# Variants of a Minibinder Against a Carrier Domain-Containing Protein

The target was a carrier domain-containing protein from Alphaproteobacteria.

Target sequence: MATIAPPVPTITAFPKNDVIKALVDELLEVARTEAQLRGISLPQDEAGARNAPVPLDSLSIVDTLCAIEAVIGFELRDNIVQTGGYVSVEDALGHLVPRIEKVWIKKKGVKP

Starting binder sequence: SNPYSGLSKAEKAKKAAILKVKLGIAYRNFPKRIALAKANAAGEEDFQVRKGRIVRRMTRLIFLSKQQIASV

In silico complex, binder last:
């Protein structure tokens, strides 16, 4: 495909929405699994499910990083995830998104 | 330090059982992640890069999960 050159500069910005989308999809799956194991009902709506107080352990979240790597194009280290995990999907998003962005800036060398 | 110190014997057993279930889920997710990497790859070289990331992460996840289970 010979014509991708000009739009490729759009990669110069952190793909925040794509990262959030991938994280939400993966973390909600982790949360649904955890809720099932604990016998907790999750709200059916995304906002409710994201805010539900379902603990997410760090190792389950490390497994989800593969999906994020597909968006950003490079490997993330496992220590980007908080050792003690998180208390909800929303808690995890608030911590992980800024940390992923920081790594992305370093790896992509963005000079906007 | 052991994050499970202070738990009763019953609580430790429940925690270990949950950790084992989660390790099993990671094993089940692994082929799904490989299949998705194959479907999304632009070609064989790209697929091998994607696969390598998944394999490396799974290997580390298995190791850390087993350590965590043993520490309970």
């Amino acid at each position: 495909m010979a014509t991708i050159a000009p739009p490729v500069p759009t990669i110069t910005a952190f793909p925040k929405n794509d990262v959030i989308k991938a994280l939400v999809d993966e973390l909600l799956e982790v949360a649904r699994t955890e809720a099932q194991l604990r016998g907790i009902s999750l709200p059916q709506d995304e906002a409710g499910a994201r805010n539900a107080p379902v603990p997410l352990d760090s190792l389950s979240i490390v497994d989800t990083l593969c999906a994020i790597e597909a968006v950003i194009g490079f490997e993330l280290r496992d220590n980007i995830v908080q050792t003690g995990g998180y208390v909800s999907v929303e808690d995890a998003l608030g911590h992980l998104v800024p940390r992923i962005e920081k790594v992305w800036i370093k790896k992509k060398g963005v000079k906007p | 330090s052991n994050p499970y110190s202070g738990l009763s014997k019953a609580e430790k057993a429940k925690k270990a059982a949950i950790l084992k279930v989660k390790l099993g889920i990671a094993y089940r997710n692994f082929p799904k992640r490989i299949a998705l990497a194959k479907a999304n790859a632009a070609g064989e070289e790209d697929f091998q890069v994607r696969k390598g990331r998944i394999v490396r992460r799974m290997t580390r996840l298995i190791f850390l999960s087993k350590q965590q289970i043993a520490s309970v």

All structures were predicted, and every outcome came from comparing computed interfaces rather than from measurement.

## R33E and R53S

Binding was modelled for R33E with R53S, and the pair hurt it. In the starting binder, Arg33 on the first helix formed salt bridges with the target's Glu26 and Asp63, while Arg53 on the second hydrogen-bonded to the backbone of target Gly73. The mutant could not be placed reliably. A glutamate facing acidic residues may have been repelled, but neither edit could be blamed separately.

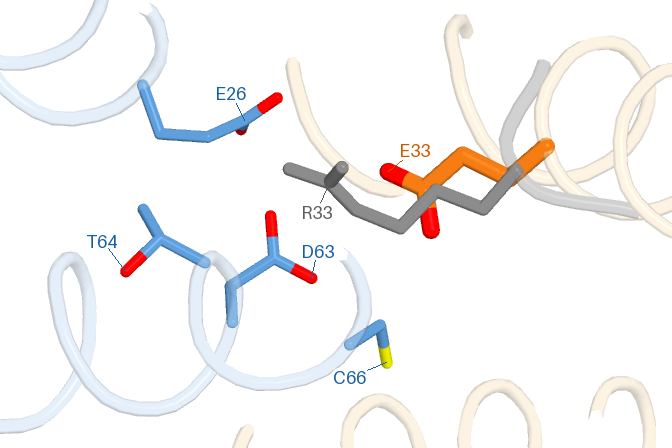
R33E laid onto the earlier design's pose near target Glu26 and Asp63, with the old side chain gray, the new one orange and target residues blue. The close-ups each come from a single predicted structure, whose polar contacts are dashed; only those that persist from model to model count as bonds in the text.

## R33K and L61F

The mutant with R33K and L61F was predicted to bind worse than the starting design. Lysine kept the charge that had paired with target Glu26 and Asp63, but lacked arginine's broad hydrogen-bonding group. Phenylalanine put a rigid ring where the binder's Leu61 had rested on target Asp63. Either might have disturbed the fit, and no dependable pose emerged to tell which.

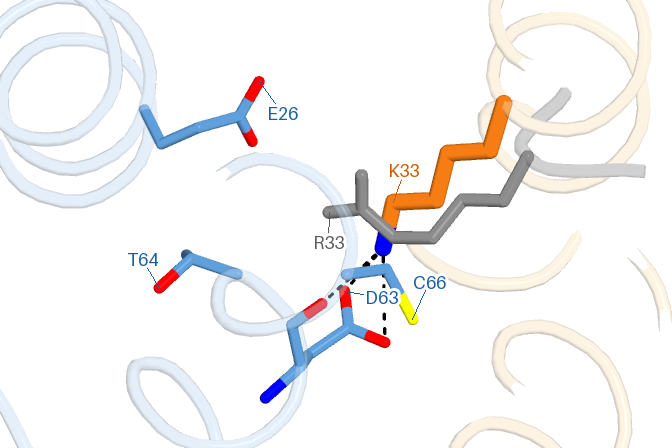
R33K beside target Glu26, Asp63, Thr64 and Cys66.

## K15G and K22L

Together, K15G and K22L weakened predicted binding. On the binder's first helix, Lys15 had no steady partner, whereas Lys22 paired with target Glu34 and Asp57 and lay against Leu37. Leucine cannot form salt bridges, and glycine tends to destabilize a helix. Both were plausible costs, although the mutant's position on the target remained uncertain.

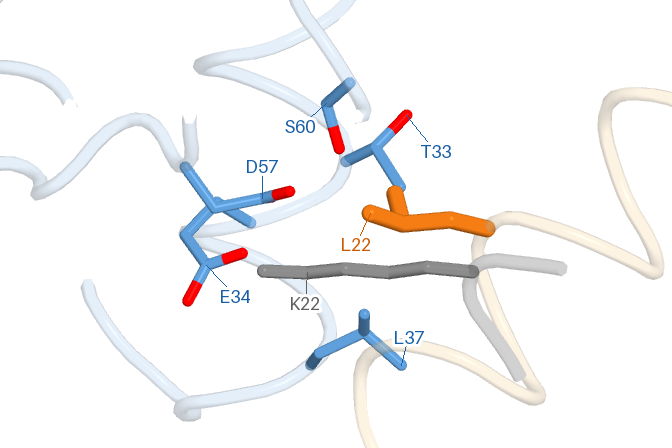
K22L laid onto the earlier design's pose, near target Glu34, Leu37 and Asp57.

## S65V

Carrying S65V, the binder was expected to bind worse than the starting design, still the best design so far. Its Ser65, on the second helix, had only grazed target Leu59, and the mutant had no well-defined placement. The contacts did not explain the loss, though valine's branched side chain is generally an awkward fit in helices.

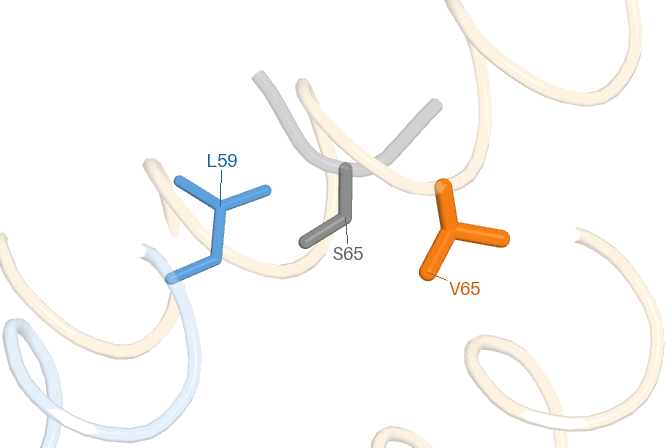
S65V laid onto the earlier design's pose, beside target Leu59.

## R53W

For the R53W mutant, binding was expected to be far stronger than that of the best design so far. The binder's Arg53 had touched target Phe74 and hydrogen-bonded to the backbone of Gly73. Tryptophan gave up that bond but spread across target Glu69 and the loop residues Gly73, Phe74 and Glu75. Elsewhere, binder Leu36 settled against target Ala67 and Ala70, while binder Arg57 lost contact with target Cys66.

The broad indole ring probably buried more surface and may have helped this version of the binder seat itself. R53W was carried forward.

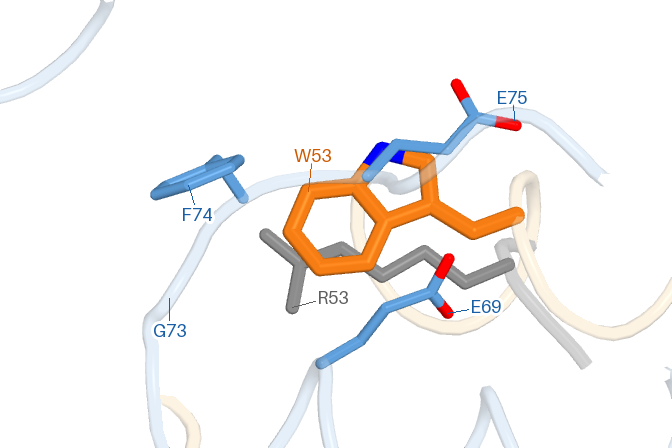
R53W with target Glu69, Gly73, Phe74 and Glu75.

## K32R and L36A

K32R with L36A seemed to leave predicted affinity intact. The binder's Lys32 had lacked a regular partner, but arginine reached target Glu26 in a salt bridge, and binder Arg33 gained a hydrogen bond to the backbone of target Asp63. Shortening binder Leu36 removed its packing against target Ala67 and Ala70. Gain and loss may have cancelled, or both may have been small. Neither edit was kept.

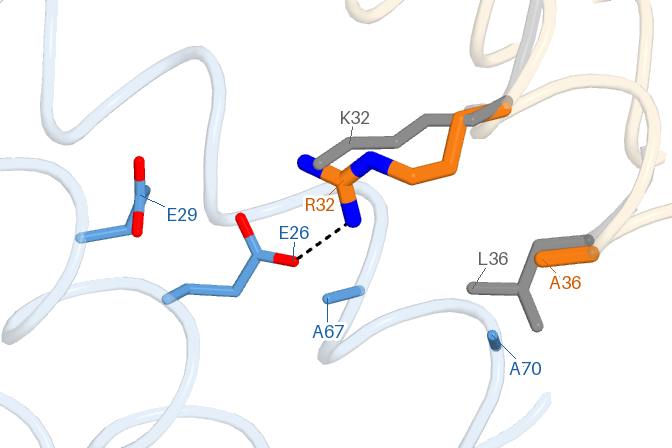
L36A and K32R with target Glu26, Glu29, Ala67 and Ala70.

## K15E and A26L

Binding was computed for K15E with A26L, which together helped it. Reversing the charge at binder position 15 turned an unpaired lysine into a salt-bridge partner for target Arg38. Further along the first helix, Leu26 packed against target Asp63, which alanine had scarcely reached. Binder Ile18 also gained contact with target Leu37 and Arg38, although binder Lys22 now lay near the like charge of that arginine.

Better charge pairing and fuller packing could each have contributed. Both edits were carried forward, joining R53W in the best design so far.

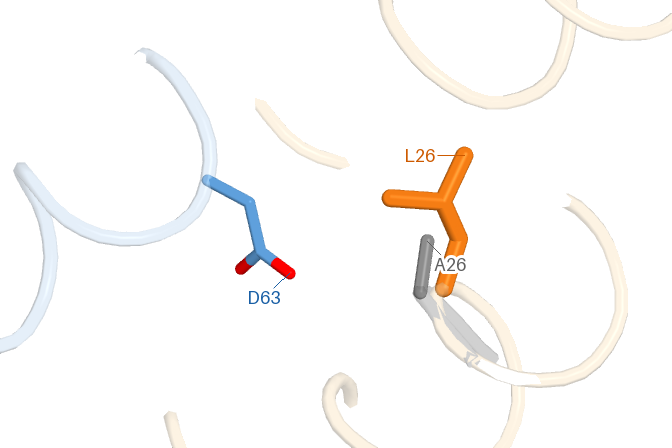
A26L beside target Asp63.

## R57E

The R57E mutant was predicted to bind far worse. Arg57, on the binder's second helix, had used its whole side chain: it packed against target Val62 and Leu65, formed salt bridges with Glu69 and Asp78, and hydrogen-bonded to the backbone of Leu76.

With glutamate there, the binder took a different pose, bringing position 57 to target Ser58, Leu59, Thr83 and Gly84. Binder Arg28, Asn29 and Ile54 lost contacts as well. The acidic site that had suited arginine probably repelled its replacement.

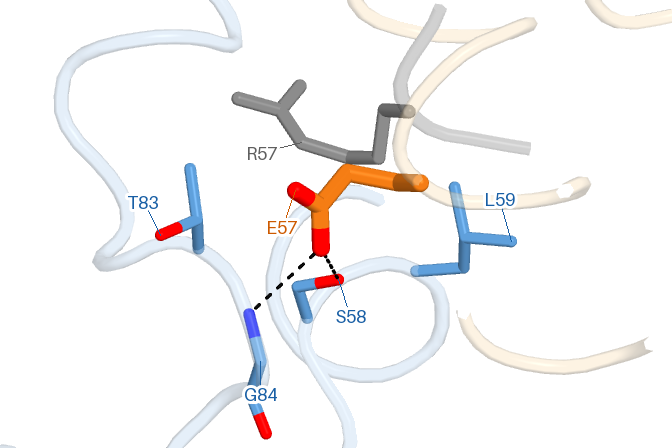
R57E with the old binder laid onto the new pose, near target Ser58, Leu59, Thr83 and Gly84.

## V21L and L61M

V21L and L61M together weakened modelled binding. Both binder positions kept their target partners, Leu37 for position 21 and Leu59, Val62 and Asp63 for position 61. The losses lay elsewhere: binder Arg28 no longer paired with target Glu29, and binder Asn29 and Met58 stopped packing against target Asp63. The new shapes may have shifted the fit, although this pair alone could not show which edit mattered.

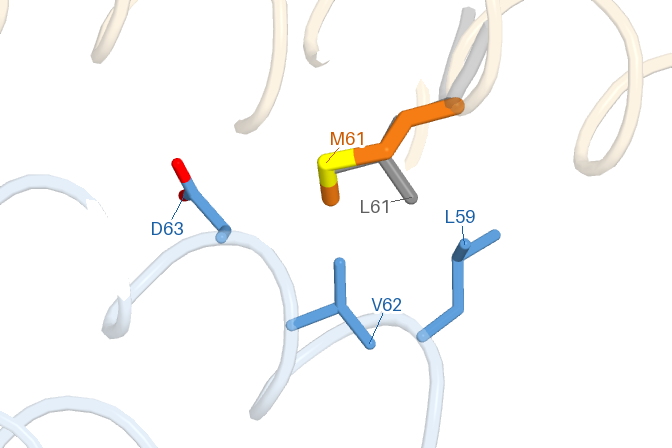
L61M with target Leu59, Val62 and Asp63.

## L36E

With L36E, the binder was predicted to bind like the best design so far. The edit removed packing against target Ala67 and Ala70 and put a negative charge near target Glu26. The salt bridge from binder Arg60 to target Asp78 also disappeared. These changes looked unfavorable, so the contacts did not explain the tolerance, but it suggested that binder Leu36 contributed little. The edit was not retained.

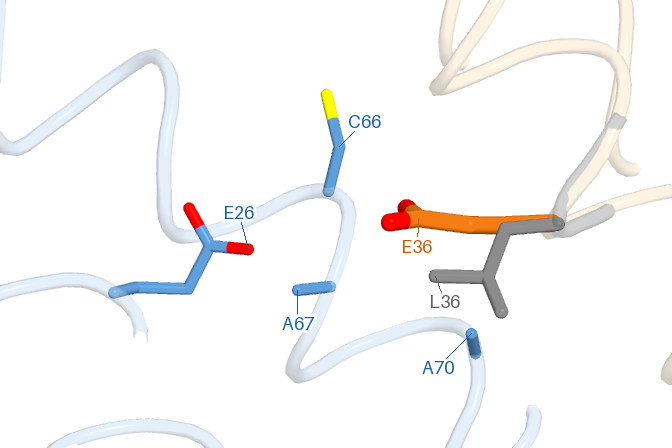
L36E with target Glu26, Cys66, Ala67 and Ala70.

## L61M

For L61M alone, binding was expected to be weaker than that of the best design so far. Methionine still lay against target Leu59 and Val62 but lost leucine's contact with Asp63. Since the earlier mutant containing L61M had kept that contact and also fared worse, a likelier common cause was that compact, branched leucine fitted this patch better than a flexible chain.

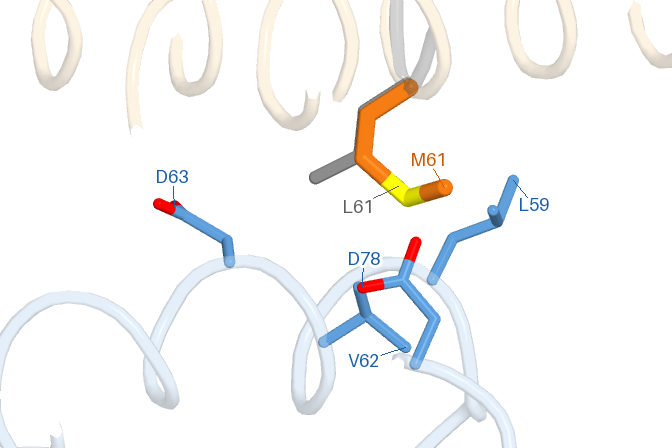
L61M with target Leu59, Val62, Asp63 and Asp78.

## N40K and W53R

N40K with W53R appeared to leave computed affinity about the same. The binder's Lys40 only brushed target Ala70, against which asparagine had packed. Its restored Arg53 touched target Glu75 but lacked tryptophan's contacts with Glu69, Gly73 and Phe74.

Given the large earlier gain from R53W, the contacts did not account for this result. Binder Lys40 may have compensated, or Glu15 and Leu26 may have made the ring less necessary. The best design so far kept Asn40 and Trp53.

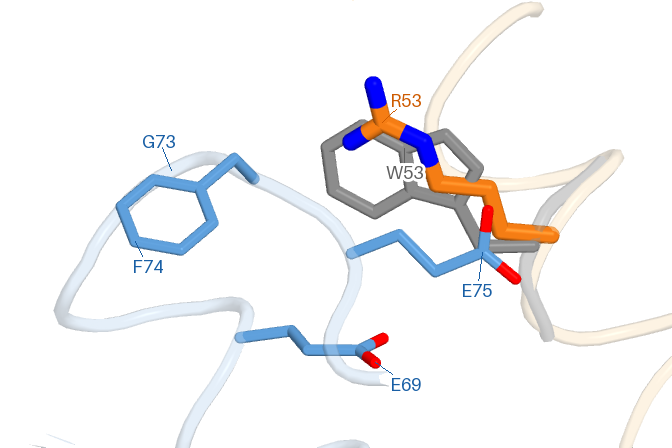
W53R with target Glu69, Gly73, Phe74 and Glu75.

## V21M and R57F

Binding was modelled for V21M with R57F, and the combination hurt it severely. No reliable pose was found. Binder Val21 had simply rested on target Leu37, whereas binder Arg57 had made polar contacts with target Glu69, Asp78 and Leu76 that phenylalanine could not reproduce. Losing the arginine was thus the more plausible cause.

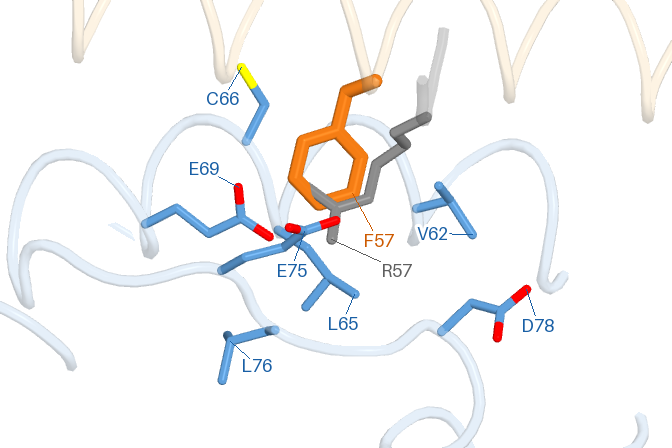
R57F with target Val62, Leu65, Glu69, Leu76 and Asp78.

## V21M

The V21M mutant was predicted to bind about as well as the best design so far. Methionine preserved the contact with target Leu37. Binder Arg28 lost its salt bridge to target Glu29, and binder Asn29 and Met58 their packing on target Asp63, without evident cost. Those same losses therefore seemed a poor explanation for the decline with V21L and L61M. The result also pointed to R57F as the damaging edit in the preceding pair. V21M was not kept.

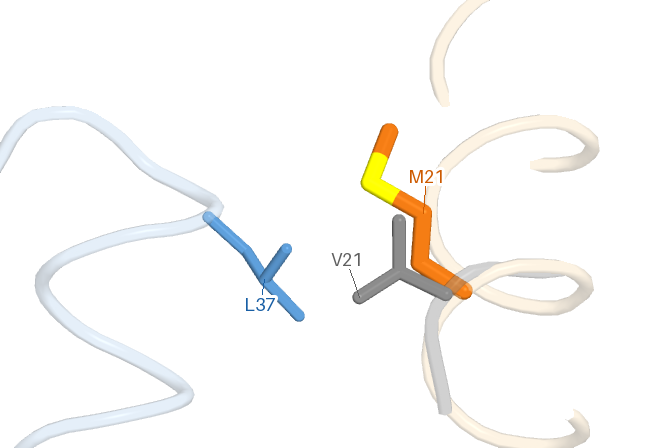
V21M beside target Leu37.

## E15N and R57Q

E15N and R57Q together greatly weakened predicted binding and left the binder's placement unresolved. Both swapped a charge for a neutral amide, ruling out salt bridges from binder position 15 to target Arg38 and from position 57 to target Glu69 and Asp78. Because glutamine can still donate hydrogen bonds, the result was consistent with a need for positive charge at position 57, though E15N may have shared the blame.

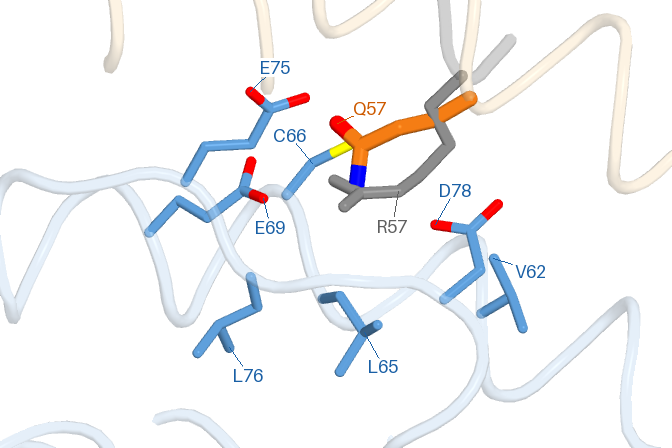
R57Q laid onto the earlier design's pose, near target Glu69, Leu76 and Asp78.

## S65E

Carrying S65E, the binder was expected to match the best design so far. Glutamate, like serine, made only glancing contact with target Leu59, and binder Asn29 lost its packing against target Asp63. The new charge found no partner at this edge of the interface, and the edit was set aside.

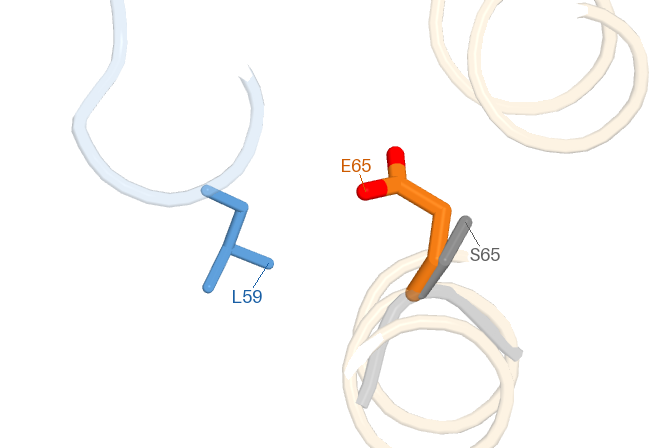
S65E beside target Leu59.

## S65N

For the S65N mutant, predicted binding was on par with that of the best design so far. Asparagine also just skimmed target Leu59, while binder Asn29 and Met58 ceased to pack on target Asp63. Position 65 appeared to accept varied polar side chains, although valine had been tried on an earlier design and was not strictly comparable. Serine stayed.

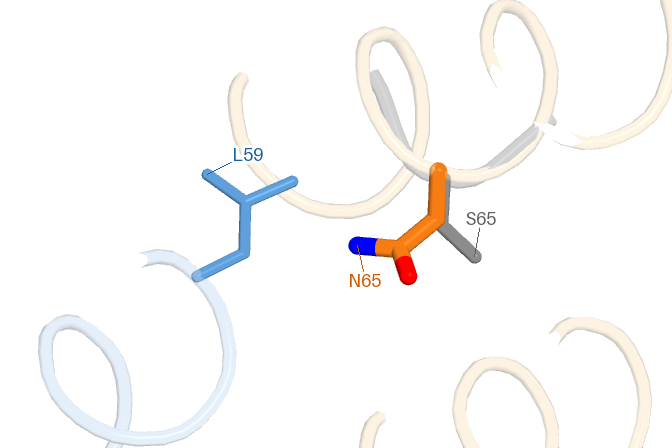
S65N beside target Leu59.

## R33H

R33H seemed to preserve modelled affinity. Histidine gave up arginine's salt bridges with target Glu26 and Asp63, but hydrogen-bonded to the side chain and backbone of Asp63 and stayed against Cys66. Binder Arg28 and Met58 lost their contacts with target Glu29 and Asp63, respectively. Well-placed hydrogen bonds could apparently stand in for charge here, but the edit was not carried forward.

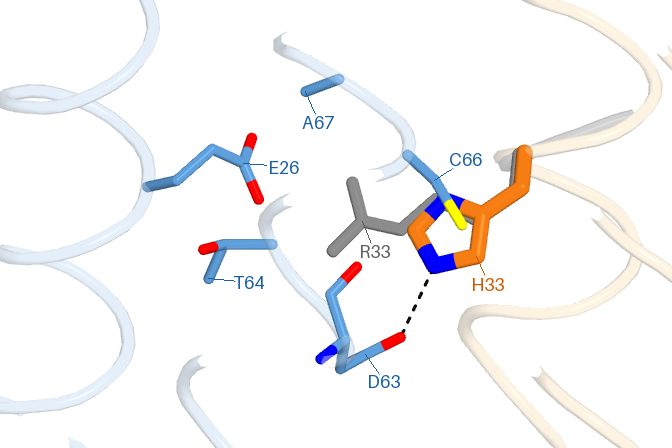
R33H with target Glu26, Asp63 and Cys66.

## M58R

Binding was computed for M58R, which neither helped nor hurt it. The binder's Met58 had lain against target Asp63, yet arginine made no lasting contact despite its complementary charge. Binder Arg28 also parted from target Glu29, and binder Asn29 stopped packing on target Asp63. A nearby acid evidently did not guarantee a salt bridge, and methionine was retained.

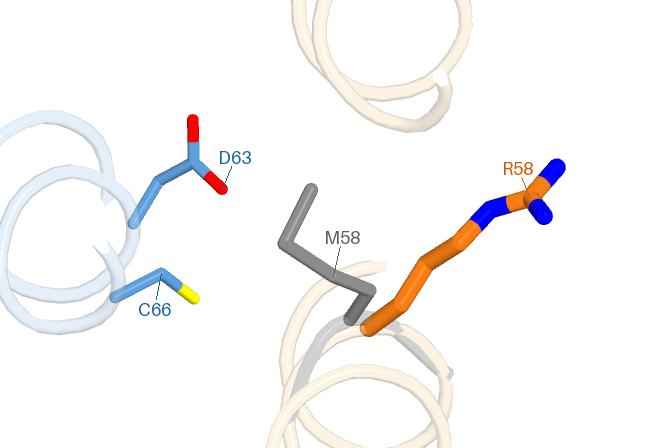
M58R with target Asp63 and Cys66.

## The design with K15E, A26L and R53W

The best design overall carried K15E, A26L and R53W. It was predicted to bind far better than the starting design, and its interface was modelled with confidence.

Final binder sequence: SNPYSGLSKAEKAKEAAILKVKLGILYRNFPKRIALAKANAAGEEDFQVRKGWIVRRMTRLIFLSKQQIASV

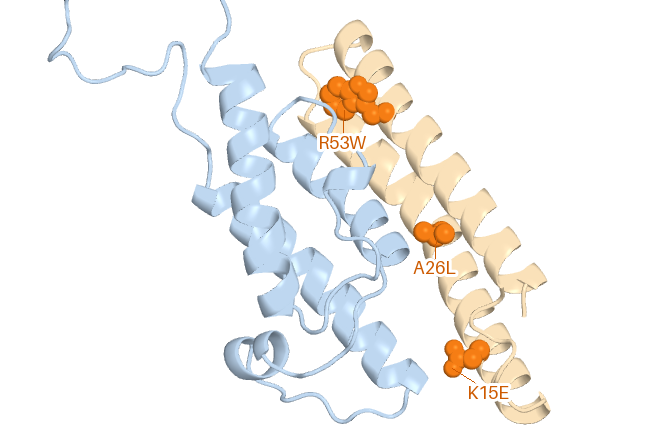
The whole final complex, with the target pale blue, the binder pale orange and the side chains changed by K15E, A26L and R53W as orange spheres.

## What this target wants from a binder

The predictions favored a binder that met a largely acidic surface with well-placed positive charges and close packing. Arginine at binder position 57 was the clearest preference, pairing with target Glu69 and Asp78 while lying against Val62 and Leu65. Every mutant that replaced it fared far worse, although only the glutamate edit was tested alone. On the same helix, leucine was preferred to methionine at position 61. Tryptophan at 53, covering the target loop from Gly73 to Glu75, brought a large gain, though arginine served about equally in a later design carrying N40K.

On the first helix, the predictions favored binder Glu15 and Leu26 as a pair, facing target Arg38 and Asp63. They also supported keeping binder Lys22 opposite target Glu34 and Asp57, and arginine or histidine at position 33 beside target Asp63, although the losses at those positions came only from paired edits.

Binder positions 21, 32, 36, 40 and 58 accepted some change without predicted benefit, as did 65 when it stayed polar. The changes to avoid were an acidic or neutral residue at 57, methionine at 61, valine at 65 and, less certainly, edits that strip positions 22 and 33 of their polar contacts with the target's acids.